A leucine on the outside of a helix marked the binding site on archaeal ribonuclease P protein component 2, a subunit of the enzyme that trims precursor tRNAs. Its hydrophobic side chain lay on a surface of helices and strands against which a nanobody was designed.

Target sequence: MSIAPTLRPNKRYIAFKVNIEGPIKTQEAVKTILREATGFFGENTASRFGLWLTEFDEEKKQGILSCNRKYKGEAVAALTLIGSVGGSDASFQVLGVSGTIKALKRKFLKDGSNMSAL

Starting nanobody: QVQLQESGGGLEQPGGSLRLSCATSGVTGSITAMGWYRQAPGKQRELVATFLNEDTAVYADFVEGRFTISRDNAKNTVYLQMNGLRPEDTAVYYCHAKIYYPSTGRYVHYWGQGTQVTVSS

Structure prediction before any mutation:
Amino acid sequence: MSIAPTLRPNKRYIAFKVNIEGPIKTQEAVKTILREATGFFGENTASRFGLWLTEFDEEKKQGILSCNRKYKGEAVAALTLIGSVGGSDASFQVLGVSGTIKALKRKFLKDGSNMSAL
Amino acid sequence: QVQLQESGGGLEQPGGSLRLSCATSGVTGSITAMGWYRQAPGKQRELVATFLNEDTAVYADFVEGRFTISRDNAKNTVYLQMNGLRPEDTAVYYCHAKIYYPSTGRYVHYWGQGTQVTVSS
Repeated sequence: MSIAPTLRPNKRYIAFKVNIEGPIKTQEAVKTILREATGFFGENTASRFGLWLTEFDEEKKQGILSCNRKYKGEAVAALTLIGSVGGSDASFQVLGVSGTIKALKRKFLKDGSNMSAL
Repeated sequence: QVQLQESGGGLEQPGGSLRLSCATSGVTGSITAMGWYRQAPGKQRELVATFLNEDTAVYADFVEGRFTISRDNAKNTVYLQMNGLRPEDTAVYYCHAKIYYPSTGRYVHYWGQGTQVTVSS
């Protein structure tokens, strides 16, 4: 059975923060997320997740990861299970999941971000 | 020192129900994530449901509203209520906790030994 894509959101957005002692660059965050996803689930399976780092604030160490709706659990698992970035102990803490970036920011990112846009 | 003890697995019929429990002991840090993963023979371990904090839980898409994660903080226990069981739910179900230790600034992951859930066809 198929339903028109405009009636069912096909993406999910995951807000997260990175707990790590030193700085973290956007490229390091991307590499770490993809390495964890492919390492845990296998390259072929992980390619279906549609992972894309939509935003990352290097000062606040917070970001938004998008994924295909069907695979939100796998994306959350990949983030939750990360133990290091470039050999340094680190944790990616998932703050929440939403179907839109606007709702995600309003609900889960207002603590560590500039809330004037809300 | 930290121990996660799963229980409540077993054999069920399709459409049946089971309630899994995960009791924690020895925790001196802060639990920052806790939930359930499963692994069927020959497959990768996959998320079922997890708390991300006190009020937020995330479910895998395959759950389709059939399972509910809950907690009893007084008993340091997390539950997975599994309804509408299907043969494809057959797997070992593992409890997972991520714990933060303020004294060292470290995050540590803990896994239970697993409890078998079998749904006959």

All structures and effects on binding described here were predicted by computation, and none was measured. Residues are numbered sequentially along each chain, without an antibody numbering scheme.

In the starting model, the binder's Tyr37, His96, His109 and Trp111 surrounded that leucine, the target's Leu81, while the CDR2 and CDR3 loops reached the neighbouring strands. Every mutation was made in the binder, and each mutant was compared with the parent sequence, meaning the best design at that point.

## Mutant 1: Positions 50 and 59

Thr50Tyr/Tyr59Asp was far inferior by the score. In CDR2, Thr50 had only grazed the target's Val76, and Tyr59 its Lys72. The mutant could not be placed reliably on the target. A bulky ring at position 50 may have crowded the helix, although the two mutations were not tested separately.

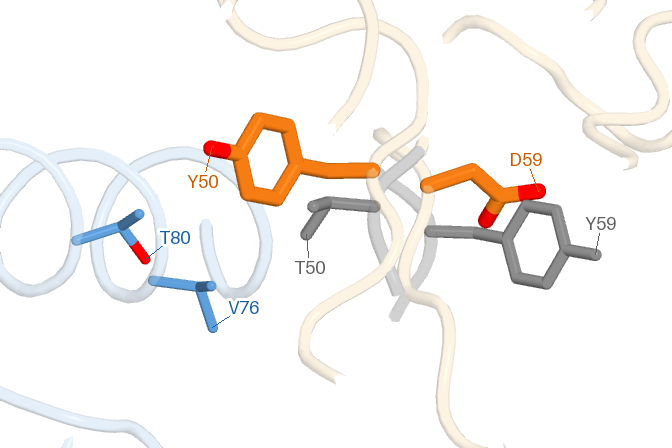
Thr50Tyr and Tyr59Asp, with old side chains in gray, new ones in orange and the target's Val76 and Thr80 in blue. The close-ups each come from a single predicted structure, whose polar contacts are dashed; the discussion ignores those that don't recur across predictions.

## Mutant 2: Positions 53 and 107

By the score, Asn53Asp/Tyr107Asn was also much inferior. Tyr107 in CDR3 had rested against the target's Asn19 and Ser91 and hydrogen-bonded to Asn19. The shorter asparagine bonded to Ser91 but no longer reached Asn19, and position 53 lost a faint contact with the target's Leu95. A small amide was probably a poor substitute for the broad face of a ring.

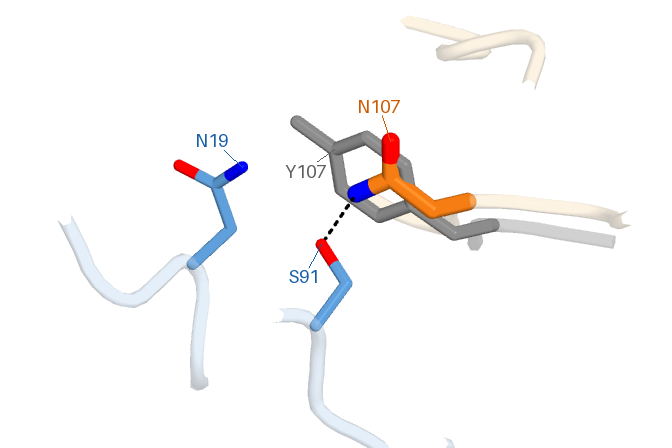
Tyr107Asn beside the target's Asn19 and Ser91.

## Mutant 3: Positions 33 and 98

Ala33Gly/Lys98Leu proved greatly inferior to the parent sequence. Ala33 in CDR1 had just reached the target's Thr80, whereas Lys98 in CDR3 had hydrogen-bonded to the target's Ser91 and to the backbone of Thr80 and Phe92, linking helix and strand. A leucine side chain cannot donate such bonds. This may be why no dependable binding arrangement emerged, though glycine could also have loosened CDR1.

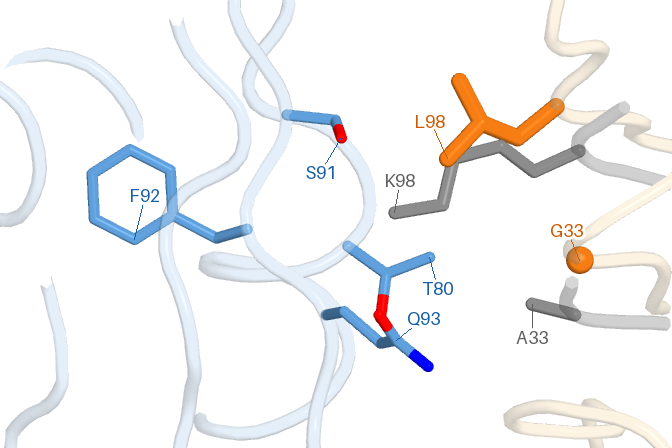
Ala33Gly and Lys98Leu with the target's Thr80, Ser91, Phe92 and Gln93.

## Mutant 4: Positions 96 and 109

The score rated His96Ile/His109Tyr far inferior. Both CDR3 histidines had lain against the target's Leu81, and the mutant's position on the target was uncertain. More hydrophobic neighbours might seem to suit a leucine, but a branched isoleucine and a longer tyrosine may have spoiled the shape of the cradle around it.

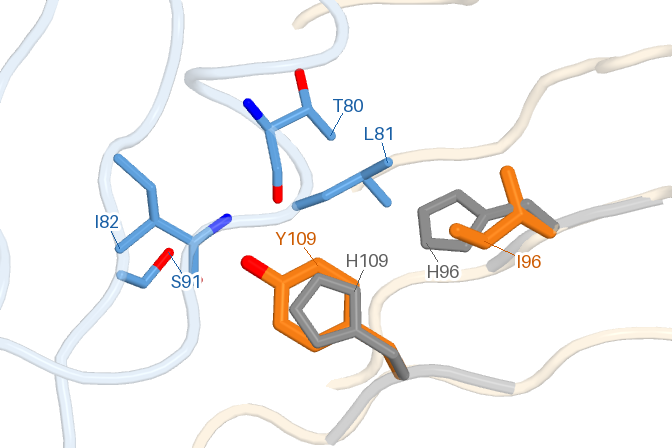
His96Ile and His109Tyr laid onto the parent's pose, with the target's Thr80, Leu81, Ile82 and Ser91.

## Mutant 5: Positions 59 and 100

Tyr59Glu/Tyr100His was superior by the score and became the parent sequence. Like the tyrosine, Glu59 only brushed the target's Lys72, and position 100 in CDR3 made no lasting contact before or after. Elsewhere, the binder's Asp61 gained a salt bridge to the target's Arg69. Extra negative charge may have suited this basic patch, but direct contacts at the mutated positions did not explain the gain.

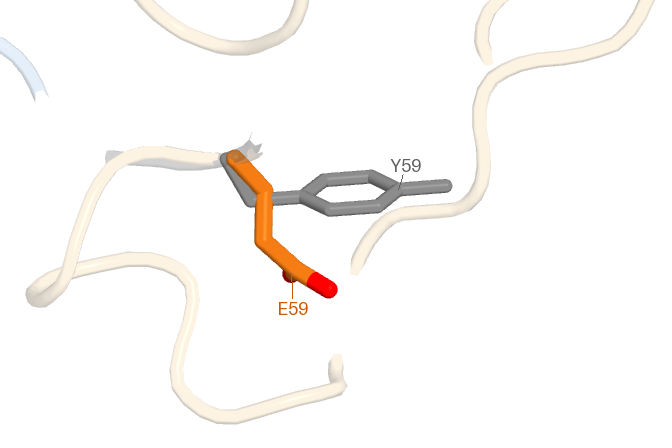
Tyr59Glu, with no target residue near enough to be drawn.

## Mutant 6: Positions 56 and 107

Thr56Val/Tyr107Gly came out inferior to the new parent sequence. Glycine gave up the ring's contacts with the target's Asn19 and scarcely reached Ser91. In CDR2, Val56 met the target's Phe108, where threonine had lacked a stable partner, and the binder's His109 gained a hydrogen bond to the backbone of the target's Thr80. These additions apparently did not make up for the missing ring.

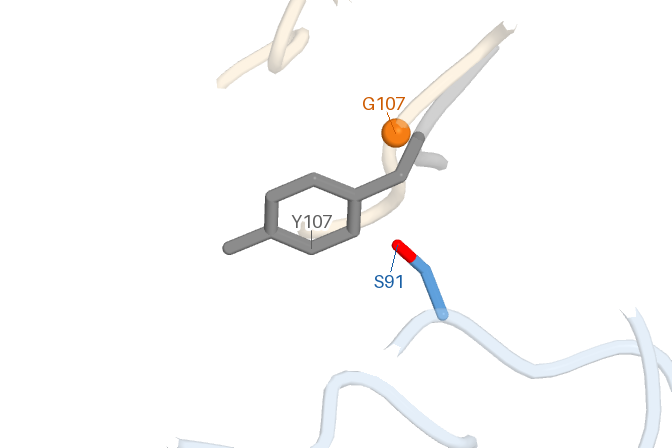
Tyr107Gly near the target's Ser91, with the old binder laid onto the new pose.

## Mutant 7: Positions 58 and 107

With Val58Asp/Tyr107His, the design was far inferior by the score. Val58 in CDR2 had leaned on the target's Lys72 and Val76. Aspartate formed a salt bridge with Lys72 but left Val76, and the bridge from the binder's Asp61 to the target's Arg69 disappeared. His107 kept the target's Ser91 but lost Asn19. The new charge pair seemed a poor trade for these losses.

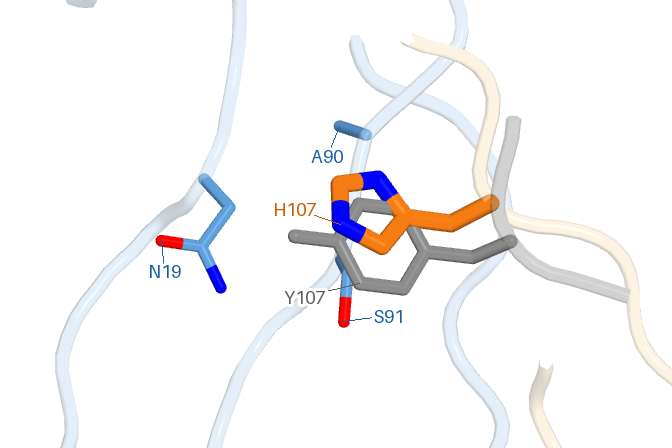
Tyr107His with the target's Asn19, Ala90 and Ser91.

## Mutant 8: Positions 106 and 107

The score judged Arg106Lys/Tyr107Phe superior, and both mutations were carried forward. Lysine preserved arginine's salt bridge to the target's loop residue Asp89. Phenylalanine still covered the target's Asn19 and Ser91 without the hydrogen bond, suggesting that the ring mattered more than its hydroxyl. The binder's Val58 also exchanged the target's Lys72 for Val97. Neither mutation could be credited alone.

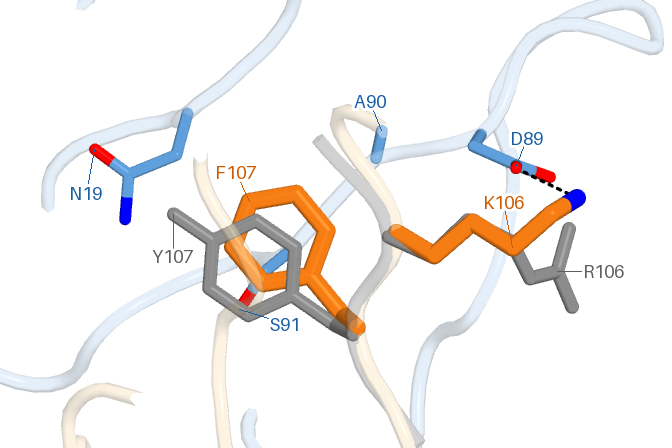
Arg106Lys and Tyr107Phe with the target's Asn19, Asp89, Ala90 and Ser91.

## Mutant 9: Positions 31 and 107

Ile31Leu/Phe107Leu was inferior by a wide margin. Ile31 in CDR1 had made only glancing contact with the target's Leu118, while Phe107 had spanned its Asn19 and Ser91. No trustworthy pose was found for the mutant. If position 107 was responsible, hydrophobicity alone could not replace a flat aromatic surface.

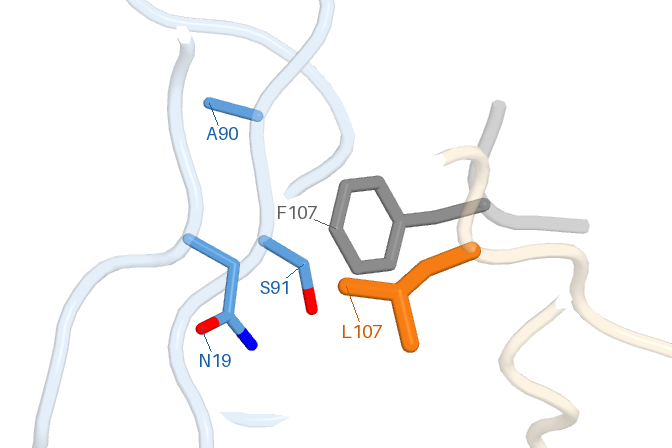
Phe107Leu beside the target's Asn19, Ala90 and Ser91.

## Mutant 10: Positions 59 and 100 again

Glu59Tyr/His100Tyr, which restored the original tyrosines, was far inferior by the score. In the parent, the backbone of Glu59 had by now formed a hydrogen bond to the target's Lys72. Tyr59 merely skimmed Lys72 and Gly73, and position 100 still had no regular partner. The binder's Leu47 and Val58 lost contact with the target's Val76 and Val97, respectively, so Glu59 and His100 together may have helped seat nearby residues.

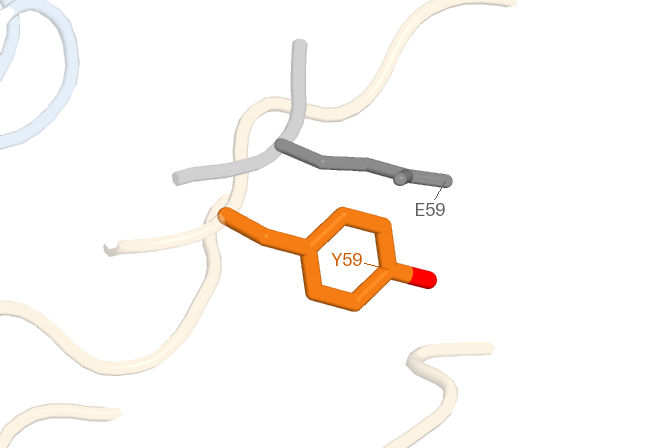
Glu59Tyr, with no target residue close enough to appear.

## Mutant 11: Positions 30 and 106

Ser30Leu/Lys106His scored as inferior. The salt bridge from Lys106 to the target's Asp89 became a hydrogen bond from histidine, which is mostly uncharged at neutral pH. Leu30 added only a marginal contact with the target's Ala117, where serine had made no steady one. Losing the positive charge was a plausible cost.

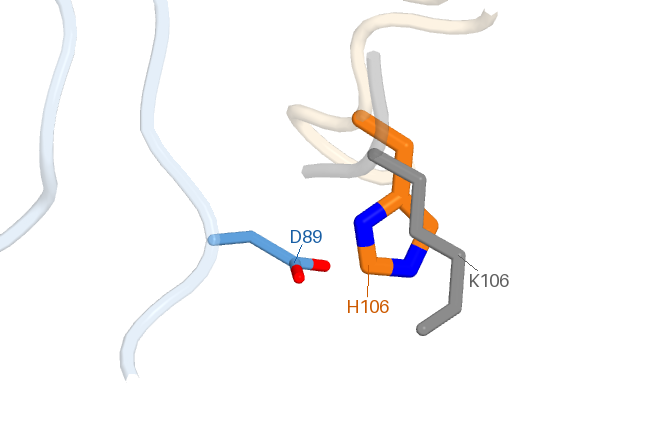
Lys106His next to the target's Asp89.

## Mutant 12: Positions 33 and 58

Ala33Val/Val58Phe was superior by the score and took over as the parent sequence. Val33 settled against the target's Thr80, which alanine had hardly reached. Phe58 retained the target's Val76 and Val97 and extended over Lys72 and Gly73, where the lack of a glycine side chain probably left room for a ring. The binder's Asp61 switched its salt bridge from the target's Arg69 to Lys72, and His109 bonded to the backbone of the target's Ile82. Either larger side chain, or both, may have filled spare space.

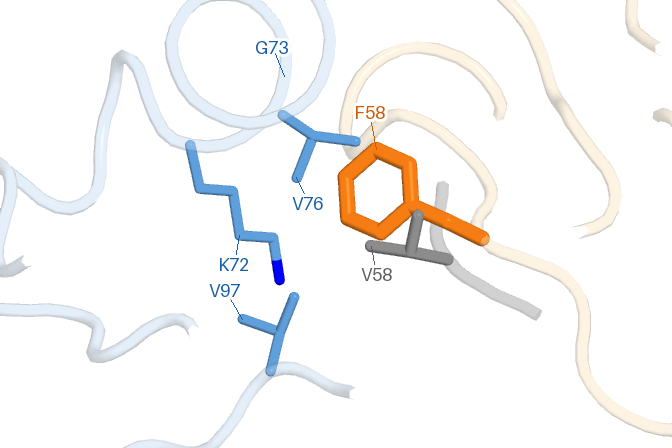
Val58Phe with the target's Lys72, Gly73, Val76 and Val97.

## Mutant 13: Positions 52 and 58

By the score, Leu52Glu/Phe58Met was greatly inferior. Leu52 in CDR2 had rested on the target's Val94. Glutamate kept that contact, reached Val76 and hydrogen-bonded to Thr80, but of the ring's target partners methionine retained only Val97. Placing a charge among valines and uncovering the helix could both have been costly.

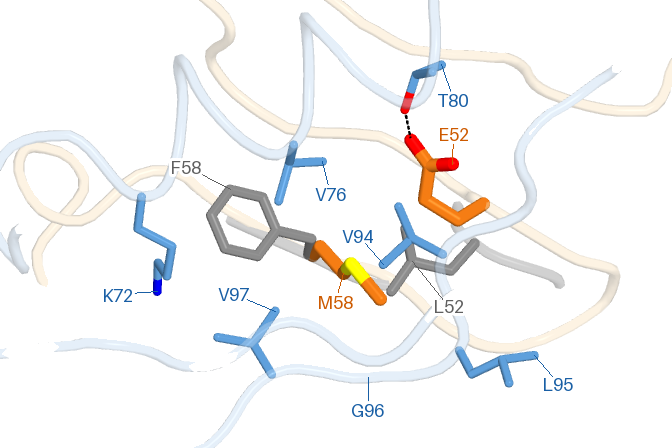
Leu52Glu and Phe58Met with target residues including Lys72, Val76, Thr80, Val94 and Val97.

## Mutant 14: Positions 33 and 107

Val33Ser/Phe107Pro was inferior to the parent sequence. Serine kept only a trace of valine's contact with the target's Thr80. Proline touched the target's Ala90 and Ser91 but, unlike phenylalanine, missed Asn19. Both replacements probably covered too little surface, and proline may also have constrained the CDR3 backbone.

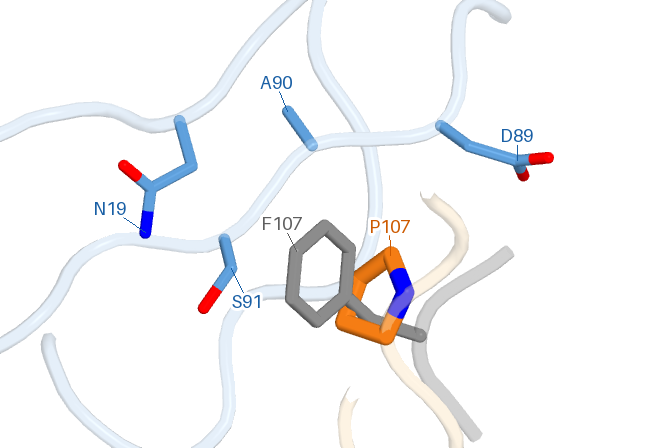
Phe107Pro with the target's Asn19, Asp89, Ala90 and Ser91.

## Mutant 15: Positions 52 and 58 again

The score marked Leu52Asp/Phe58Leu as far inferior. Asp52 left the target's Val94 for a hydrogen bond to Gln93, while Leu58 moved to Val94 and gave up the ring's contacts with the helix and Val97. The binder's Asn53 also bonded to Gln93, and its Glu54 formed a salt bridge with the target's Lys17. These polar gains seemed unable to replace the hydrophobic fit, perhaps because polar groups must shed water before pairing.

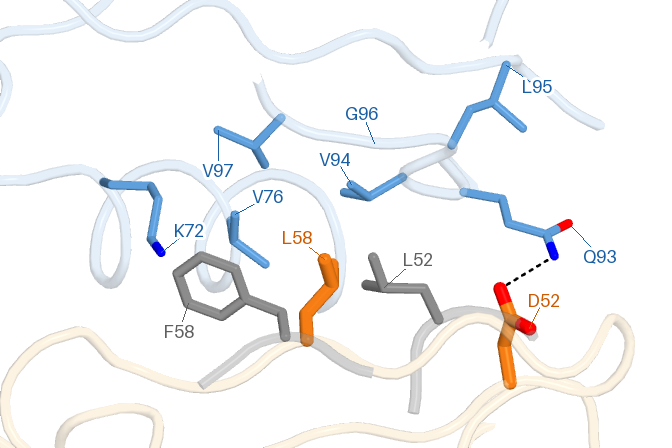
Leu52Asp and Phe58Leu with target residues including Lys72, Val76, Gln93, Val94 and Val97.

## Mutant 16: Positions 52 and 98

Leu52Lys/Lys98Ala was much inferior by the score. Lys52 traded the target's Val94 for Leu95, bonding to its backbone. Ala98 lost the hydrogen bonds to the target's Thr80, Ser91 and Phe92. The whole binder shifted, and its Phe107 slipped off Ser91. This was consistent with Lys98 acting as an anchor, although it was never mutated alone.

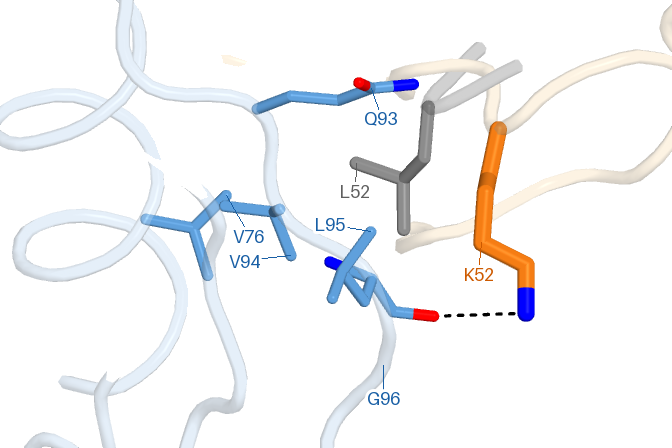
Leu52Lys with the target's Val76, Gln93, Val94, Leu95 and Gly96.

## The best design and what the target favored

Mutant 12 was the best design overall, far superior to the start by the score and with a confidently predicted interface. It carried Ala33Val/Val58Phe/Tyr59Glu/Tyr100His/Arg106Lys/Tyr107Phe.

Final nanobody: QVQLQESGGGLEQPGGSLRLSCATSGVTGSITVMGWYRQAPGKQRELVATFLNEDTAFEADFVEGRFTISRDNAKNTVYLQMNGLRPEDTAVYYCHAKIHYPSTGKFVHYWGQGTQVTVSS

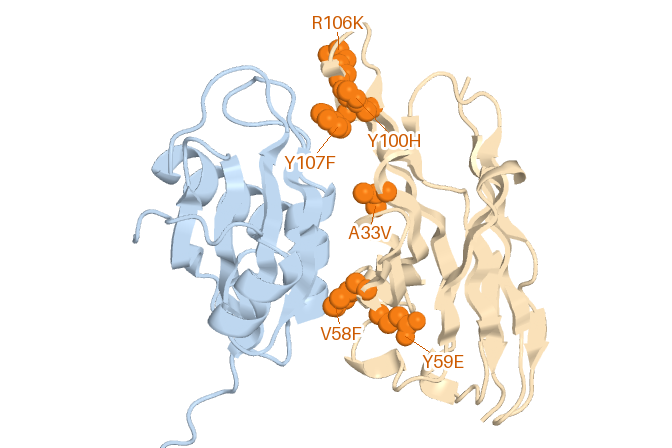
The final complex, with the target in pale blue, the binder in pale orange and side chains that differ from the start as orange spheres.

Because mutations came in pairs, the preference at any one position remained an inference. The predictions favored a close hydrophobic fit, with the binder's Tyr37, His96, His109 and Trp111 around the target's Leu81. They also favored valine at binder position 33 against Thr80, leucine at 52 against Val94, and phenylalanine at 58 across Gly73, Val76 and Val97.

In CDR3, they favored lysine at 98 to hydrogen-bond with the target's backbone, a positive charge at 106 facing its Asp89, and a six-membered aromatic ring at 107 spanning its Asn19 and Ser91. The binder's Glu59 and His100 were preferred as a pair over tyrosines, despite little direct contact.

For predicted binding, the changes to avoid were charges at 52 or 58, smaller or nonaromatic residues at 107, removal of Lys98, joint replacement of the histidines beside the target's Leu81, and possibly bulk at 50. New hydrogen bonds and salt bridges did not rescue designs that gave up the close fit of the hydrophobic and aromatic side chains.